Q: The target is a glutaredoxin family protein from Virgibacillus.

Target sequence: MNERNVIVYVSDDCSQCDKLLAHLNTLNVNFQTKNVSENHEYMEQLQEKGVFGTPVTFVDDQMVLGLQKNKINRILSAGNQGSTFFSSEYGSY

Starting nanobody binder: EVQLVESGGGLVQAGESLRLSCAASGSISNIKLMGWYRQPPGKQREGVAAIDDDGFTMYAESVKGRFAISKANAKNTVYLQMNSLRPEDTAVYYCKVVTSTGSYWGQGTQVTVSS

Modelled complex:
């Protein structure tokens, strides 16, 4: 189980989605993909949150619209609470 | 409590412009997203435009090139400039604000575009 809950909503034939997934893979972050083209329930989930396009990334409860690589990086870094490297820091306080 | 107040709706002729405003007030925490949604008569509510806390914008395909979203951070206000209006833009327009603690909807403002 990774330290963060990362969910990415994507659709078929979406080049921005492909670029976003590639970016997440370079970050070595576990994530779940929800393809709205394959499951209408995923589209309903987006609509309930008021979102109308893909890709959309959720890092825990924070929403990132589109291909905003730097914003994803910033959110992951700001929430770095228990990465293995920093776990010893909380133990030493 | 966060309150959202939309303004700027009305009745216009096709080809004319309107500018909507939505001011957020109350117990506002960090605003992460502001957006505009619309519900045409007898139809499901649909997204129109959104702007995030970094100024990244997203538009529905049907309004690209005609509508422009912007914000005034100091006033916690989002705007929607609607140009070249068409009868199919007729809808109740809702403001939405997403904060670190929750999301909020405005009461809606009617936009009616006559041919």
């Amino acid at each position: 189980m990774n330290e963060r809950n990362v969910i990415v909503y994507v659709s078929d034939d979406c080049s921005q989605c492909d670029k976003l997934l590639a970016h997440l893979n370079t970050l070595n972050v576990n994530f779940q993909t929800k393809n709205v083209s394959e499951n209408h329930e995923y589209m309903e989930q987006l609509q309930e949150k008021g979102v109308f396009g893909t890709p959309v990334t959720f890092v825990d409860d924070q929403m990132v619209l589109g291909l905003q690589k730097n914003k994803i990086n910033r959110i992951l870094s700001a929430g770095n609470q228990g990465s293995t490297f920093f776990s010893s820091e909380y133990g030493s306080y | 409590e966060v309150q959202l107040v939309e303004s700027g709706g009305g009745l216009v002729q096709a080809g004319e412009s309107l500018r909507l405003s939505c001011a957020a007030s109350g117990s506002i925490s960090n605003i992460k997203l502001m957006g505009w949604y619309r519900q045409p008569p007898g139809k499901q509510r649909e997204g129109v435009a959104a702007i995030d806390d970094d100024g990244f914008t997203m538009y529905a395909e049907s309004v690209k090139g005609r509508f422009a979203i912007s914000k005034a951070n100091a006033k916690n206000t989002v705007y929607l400039q609607m140009n070249s209006l068409r009868p199919e833009d007729t809808a109740v327009y809702y403001c939405k604000v997403v904060t670190s603690t929750g999301s909020y909807w405005g009461q809606g403002t009617q936009v009616t575009v006559s041919s």

A: All structures and outcomes here are computed, and none has been confirmed by experiment.

Q: With each chain numbered sequentially, is the binder's Lys32 to Tyr, in CDR1, likely to harm binding?

A: No, it is predicted to be neutral. Lysine only grazes the target's Lys71, and tyrosine only grazes its Asp61 and Gln62, so neither seems to contribute much. The starting design remains the baseline.

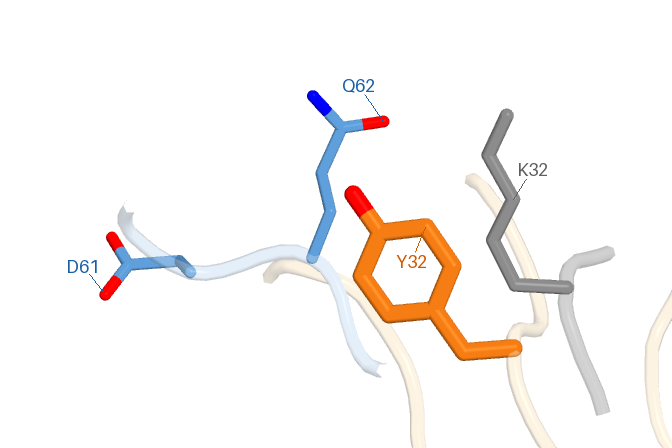
Lys32 to Tyr near target Asp61 and Gln62, with the old side chain gray, the new one orange and target residues blue. In every panel, a dashed line is a polar contact in that particular model; some don't hold up in repeat predictions, and the text doesn't count them.

Q: Should Asp54 to Trp, in the binder's CDR2, be considered a gain-of-binding swap?

A: Yes, it is predicted to gain binding. Aspartate forms a salt bridge with the target's Arg74, whereas tryptophan lies against Asn70, Lys71 and Arg74 in a target helix. A broad ring against those long side chains may be worth more than an exposed charge pair. Trp54 joins the baseline.

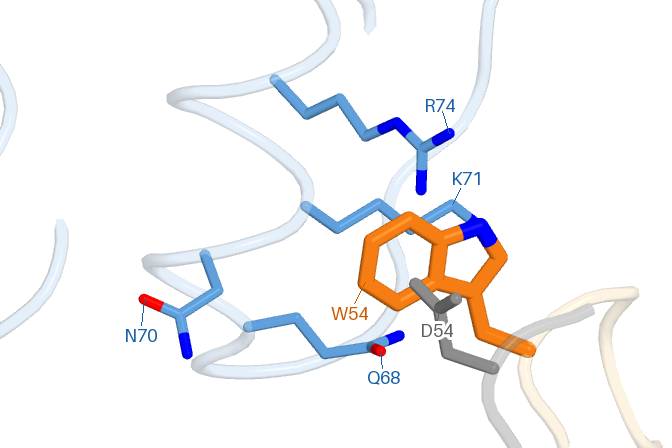
Asp54 to Trp beside target Asn70, Lys71 and Arg74.

Q: Is the variant with Asp53 to Tyr, next door, predicted to be the better binder?

A: No, it is predicted to be far worse. Aspartate pairs with the target's Lys71, and with tyrosine no reliable binding arrangement emerges. Lost charge or added bulk could be responsible. Asp53 stays.

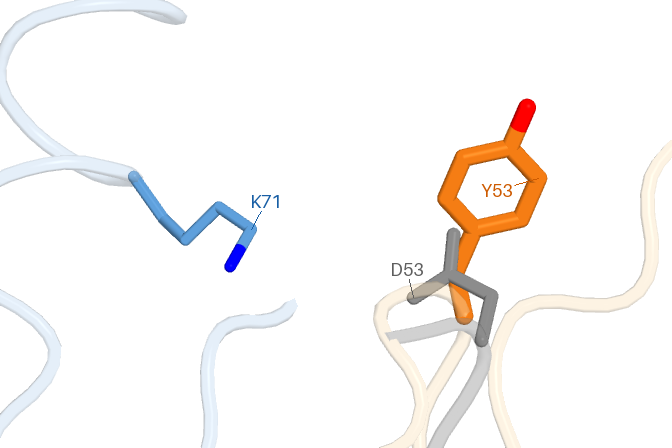
Asp53 to Tyr near target Lys71.

Q: My colleague thinks Asp52 to Gln, also in CDR2, binds more poorly than the baseline. Is that true?

A: Yes, the predicted loss is large. Aspartate hydrogen-bonds to the target's Gln68 and forms a salt bridge with Lys71. Glutamine is longer and uncharged, which may spoil both, and the variant cannot be placed with confidence.

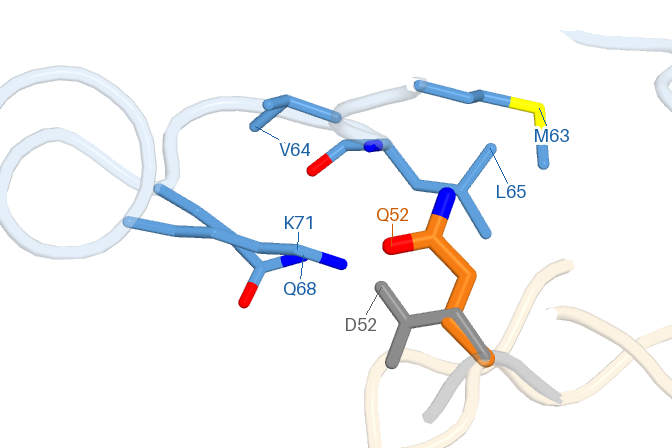
Asp52 to Gln, laid onto the earlier design's pose, near target Leu65, Gln68 and Lys71.

Q: Tell me whether Met58 to Val, in CDR2, affects binding.

A: It seems to: predicted binding weakens. Methionine spreads across the target's Val51, Phe52, Gly53 and Leu65, while valine keeps only Phe52. This hydrophobic patch apparently needs a longer reach, so Met58 stays.

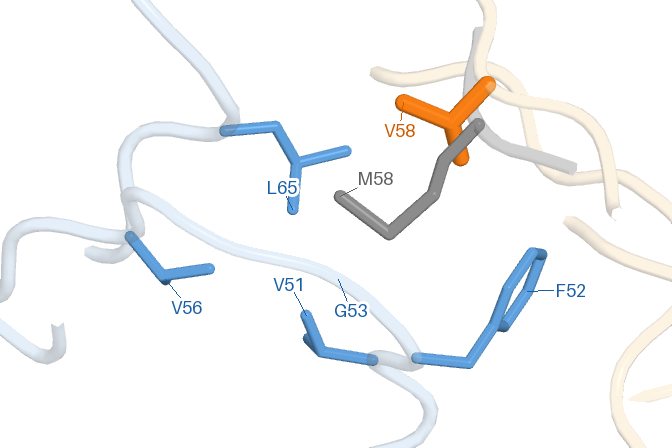
Met58 to Val near target Val51, Phe52, Gly53 and Leu65.

Q: Is the binder's Trp54 to Phe likely to be harmful?

A: Yes, it is likely very harmful. Tryptophan covers the target's Asn70, Lys71 and Arg74, but phenylalanine yields no trustworthy pose. Being aromatic appears insufficient, though smaller size alone cannot explain the drop, since aspartate supported a pose here.

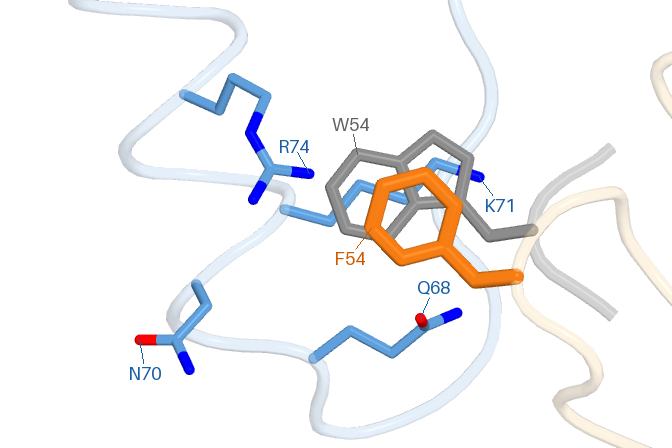
Trp54 to Phe beside target Asn70, Lys71 and Arg74.

Q: Should the binder's Lys32 to Gln count as a gain-of-binding swap?

A: Yes, a gain is predicted. Lysine has no consistent partner in this baseline, while glutamine hydrogen-bonds to the backbone of the target's Asp61 and Met63. Its amide can both donate and accept hydrogen bonds, which probably suits this strand edge. Gln32 is carried forward.

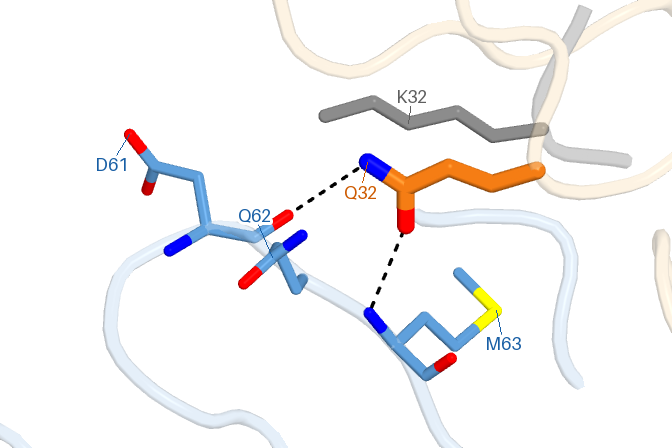
Lys32 to Gln beside target Asp61, Gln62 and Met63.

Q: Is the variant with Asp53 to Leu predicted to be the better binder?

A: No, it is predicted to be comparable, but the pose shifts. Leucine gives up the salt bridge to the target's Lys71 and settles against Ser83, Thr84 and Phe85 near the target's C-terminus. The binder's Ile31 also gains target Phe85, and its Met34 gains Phe85 and Phe86.

Meanwhile, the binder's Asp52 loses target Lys71, and Trp54 loses Asn70 and Arg74. The new packing may offset these losses, so the tie does not show that Asp53 is dispensable in the original pose. The baseline is unchanged.

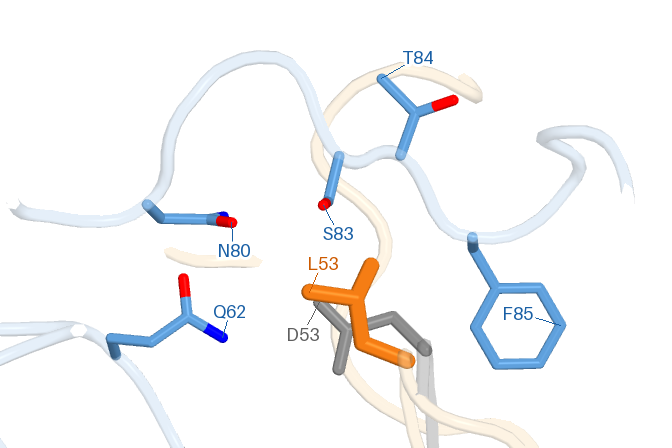
Asp53 to Leu, with the old binder laid onto the new pose, near target Ser83, Thr84 and Phe85.

Q: My colleague expects the binder's Gln32 to Tyr to bind more poorly than the baseline. Do the predictions agree?

A: Yes, they make it far worse. The hydrogen bonds to the backbone of target Asp61 and Met63 give way to glancing contact with Gln62 and Lys71. Tyrosine was neutral against lysine, presumably because lysine had no such bonds to lose.

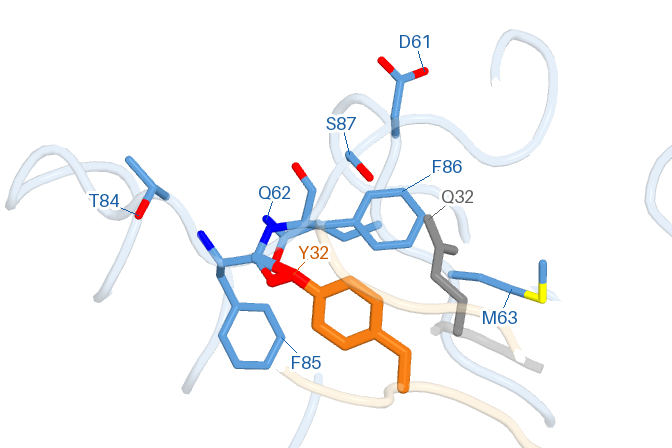
Gln32 to Tyr near target Asp61, Gln62 and Met63.

Q: Tell me whether Gly102 to Ser, in the binder's CDR3, affects binding.

A: It seems to: predicted binding improves. Neither residue makes lasting contact with the target, so contacts do not explain the gain. Serine might restrain the loop, but that is a guess. Ser102 enters the baseline.

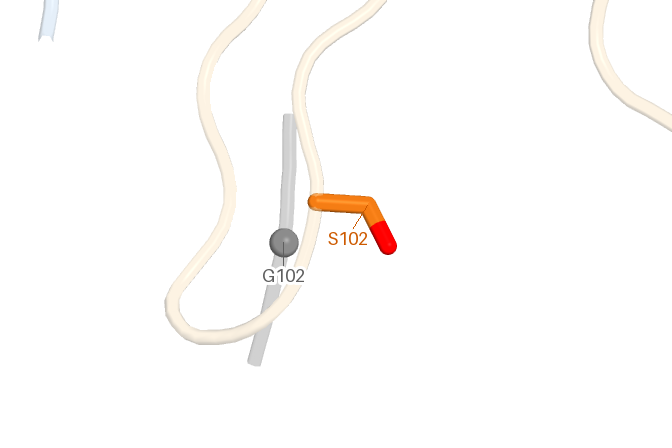
Gly102 to Ser, with no target residue close enough to be drawn.

Q: Is Leu33 to Thr, in the binder's CDR1, likely to be harmful?

A: Yes, it is likely very harmful. Leucine nestles against the target's Gly50, Met63 and Leu65, while threonine merely brushes the latter two. The binder's Gln32 also loses its bond to the Met63 backbone. Threonine is probably too short and polar for this spot.

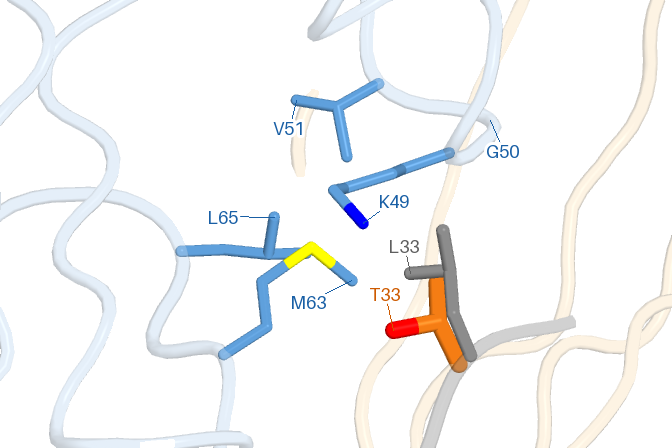
Leu33 to Thr near target Gly50, Met63 and Leu65.

Q: Should Leu33 to Ser be considered a gain-of-binding swap?

A: No, it is predicted to lose a great deal. Of leucine's target partners, only Met63 remains, and faintly. Gln32 again loses its bond to that residue's backbone. Serine likely leaves the hydrophobic surface uncovered.

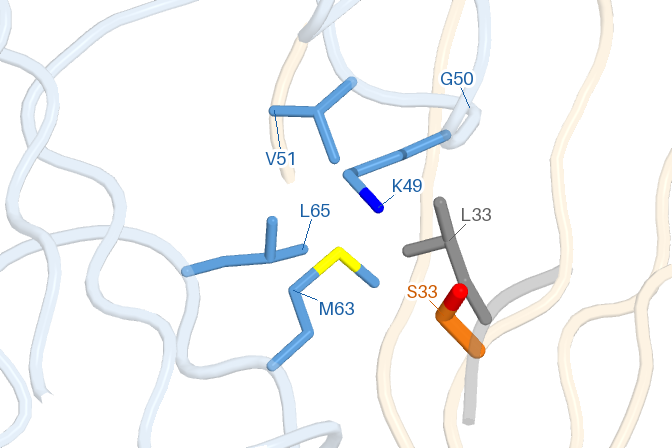
Leu33 to Ser near target Gly50, Met63 and Leu65.

Q: Is the variant with Leu33 to Trp predicted to be the better binder?

A: No, it is predicted to be far worse. Tryptophan keeps the target's Gly50 and Met63 but misses Leu65. The binder's Lys96 gains a hydrogen bond to the backbone of target Lys49, yet Gln32 loses its bond to target Met63, Asp52 leaves target Leu65, and Met58 leaves target Gly53. The bulky ring seems to unsettle the surrounding interface.

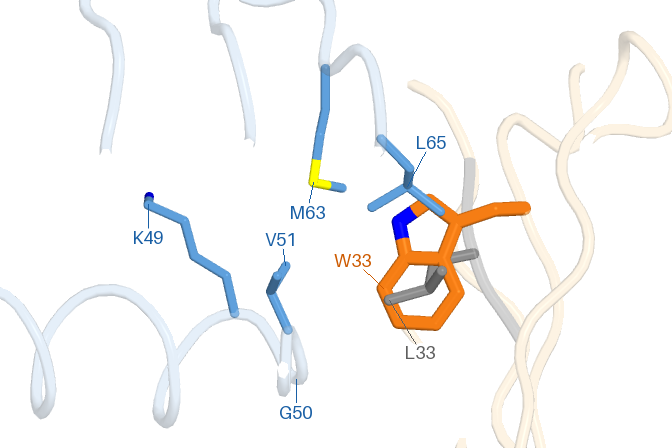
Leu33 to Trp near target Lys49, Gly50, Met63 and Leu65.

Q: Is my colleague's hunch true that the binder's Asp52 to His binds more poorly than the baseline?

A: Yes, it is predicted to bind much more poorly. In this baseline, aspartate rests on the target's Leu65 as well as bonding to Gln68 and Lys71. Histidine gives no dependable pose, perhaps because it offers lysine no negative charge.

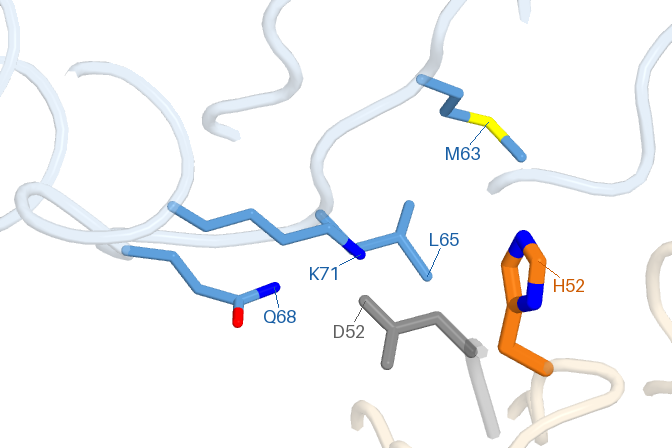
Asp52 to His near target Leu65, Gln68 and Lys71.

Q: Tell me whether Asp52 to Trp affects binding.

A: It seems to: predicted binding weakens sharply, and the binder's placement becomes uncertain. Tryptophan suits position 54, but here it probably brings too much bulk while removing aspartate's bonds to target Gln68 and Lys71.

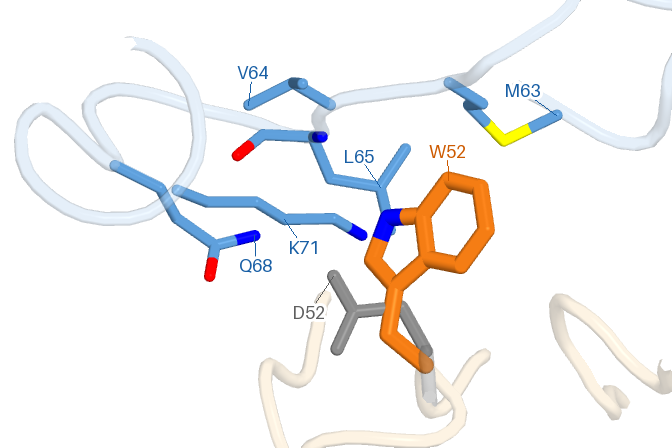
Asp52 to Trp, laid onto the earlier design's pose, near target Leu65, Gln68 and Lys71.

Q: Is Asp52 to Thr likely to be harmful?

A: Yes, a large loss is expected, again without a convincing pose. Threonine is small and polar, so bulk cannot explain every failure here. All the replacements lack a negative charge, which points to the salt bridge with target Lys71.

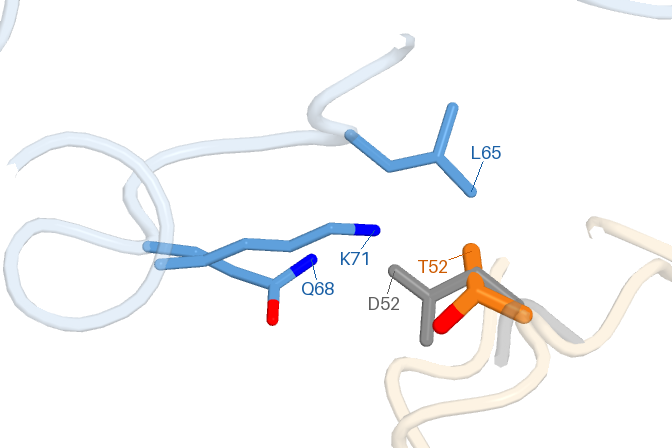
Asp52 to Thr, laid onto the earlier design's pose, near target Leu65, Gln68 and Lys71.

Q: Should the binder's Leu33 to Ile count as a gain-of-binding swap?

A: No, the predicted loss is large. Isoleucine still meets the target's Met63 and Leu65 but no longer Gly50. It matches leucine in size while branching closer to the backbone, so shape appears to matter, although the contact change is modest for such a drop.

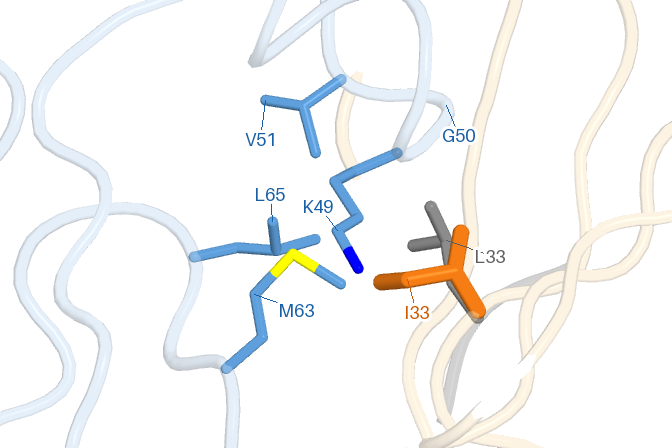
Leu33 to Ile near target Gly50, Met63 and Leu65.

Q: Is the variant with Leu33 to Asn predicted to be the better binder?

A: No, it is predicted to be far worse. Asparagine misses the target's Gly50 and only skims Met63 and Leu65. The binder's Asp52 also loses target Leu65, and Met58 loses target Gly53. Asparagine branches like leucine but is polar, suggesting that the site needs hydrophobicity as well as shape. Leu33 stays.

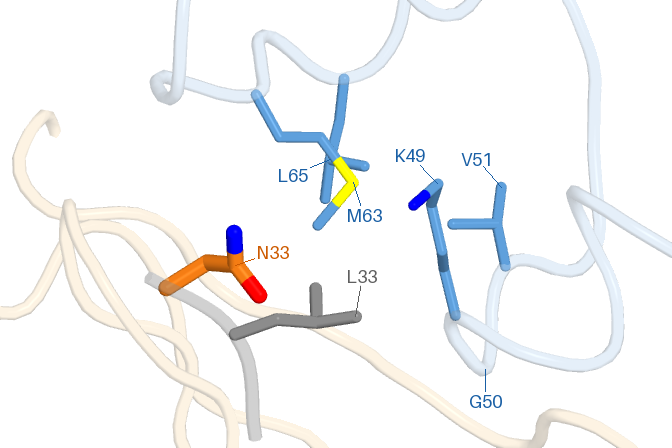
Leu33 to Asn near target Gly50, Met63 and Leu65.

Q: Which design is best overall?

A: The one combining Lys32 to Gln, Asp54 to Trp and Gly102 to Ser. It is predicted to bind far better than the starting design, with moderate confidence in the interface.

Final sequence: EVQLVESGGGLVQAGESLRLSCAASGSISNIQLMGWYRQPPGKQREGVAAIDDWGFTMYAESVKGRFAISKANAKNTVYLQMNSLRPEDTAVYYCKVVTSTSSYWGQGTQVTVSS

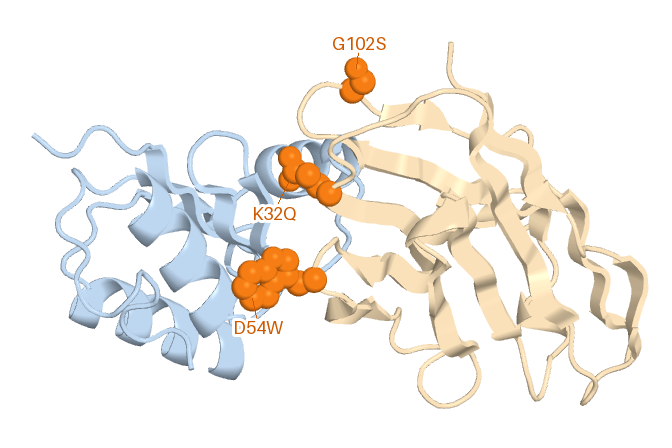
The final complex, with the target pale blue, the binder pale orange and the side chains that differ from the start as orange spheres.

Q: What does this target want from a binder?

A: The predictions favor closely fitted hydrophobic packing flanked by specific polar bonds. The binder's Leu33 covers target Gly50, Met63 and Leu65, and its long Met58 reaches target Phe52, Gly53 and Leu65. Around these, they favor glutamine at 32 for the backbone of target Asp61 and Met63, aspartate at 52 for target Gln68 and Lys71, and tryptophan at 54 for the helix bearing Arg74. Asp53 pairs with target Lys71, though leucine does as well in a shifted pose, and Ser102 helps for unclear reasons.

The binder's Tyr37 and Ala50 also sit on target Phe52, its Phe56 lies along target Leu65, Gly66 and Gln68, and its Lys96 bonds to the backbone of target Glu48, but no trial tests these positions.

The predictions argue against removing the charge at 52, changing the size, branching or polarity of Leu33, shortening Met58 to valine, and placing tyrosine at 32 or 53 or phenylalanine at 54.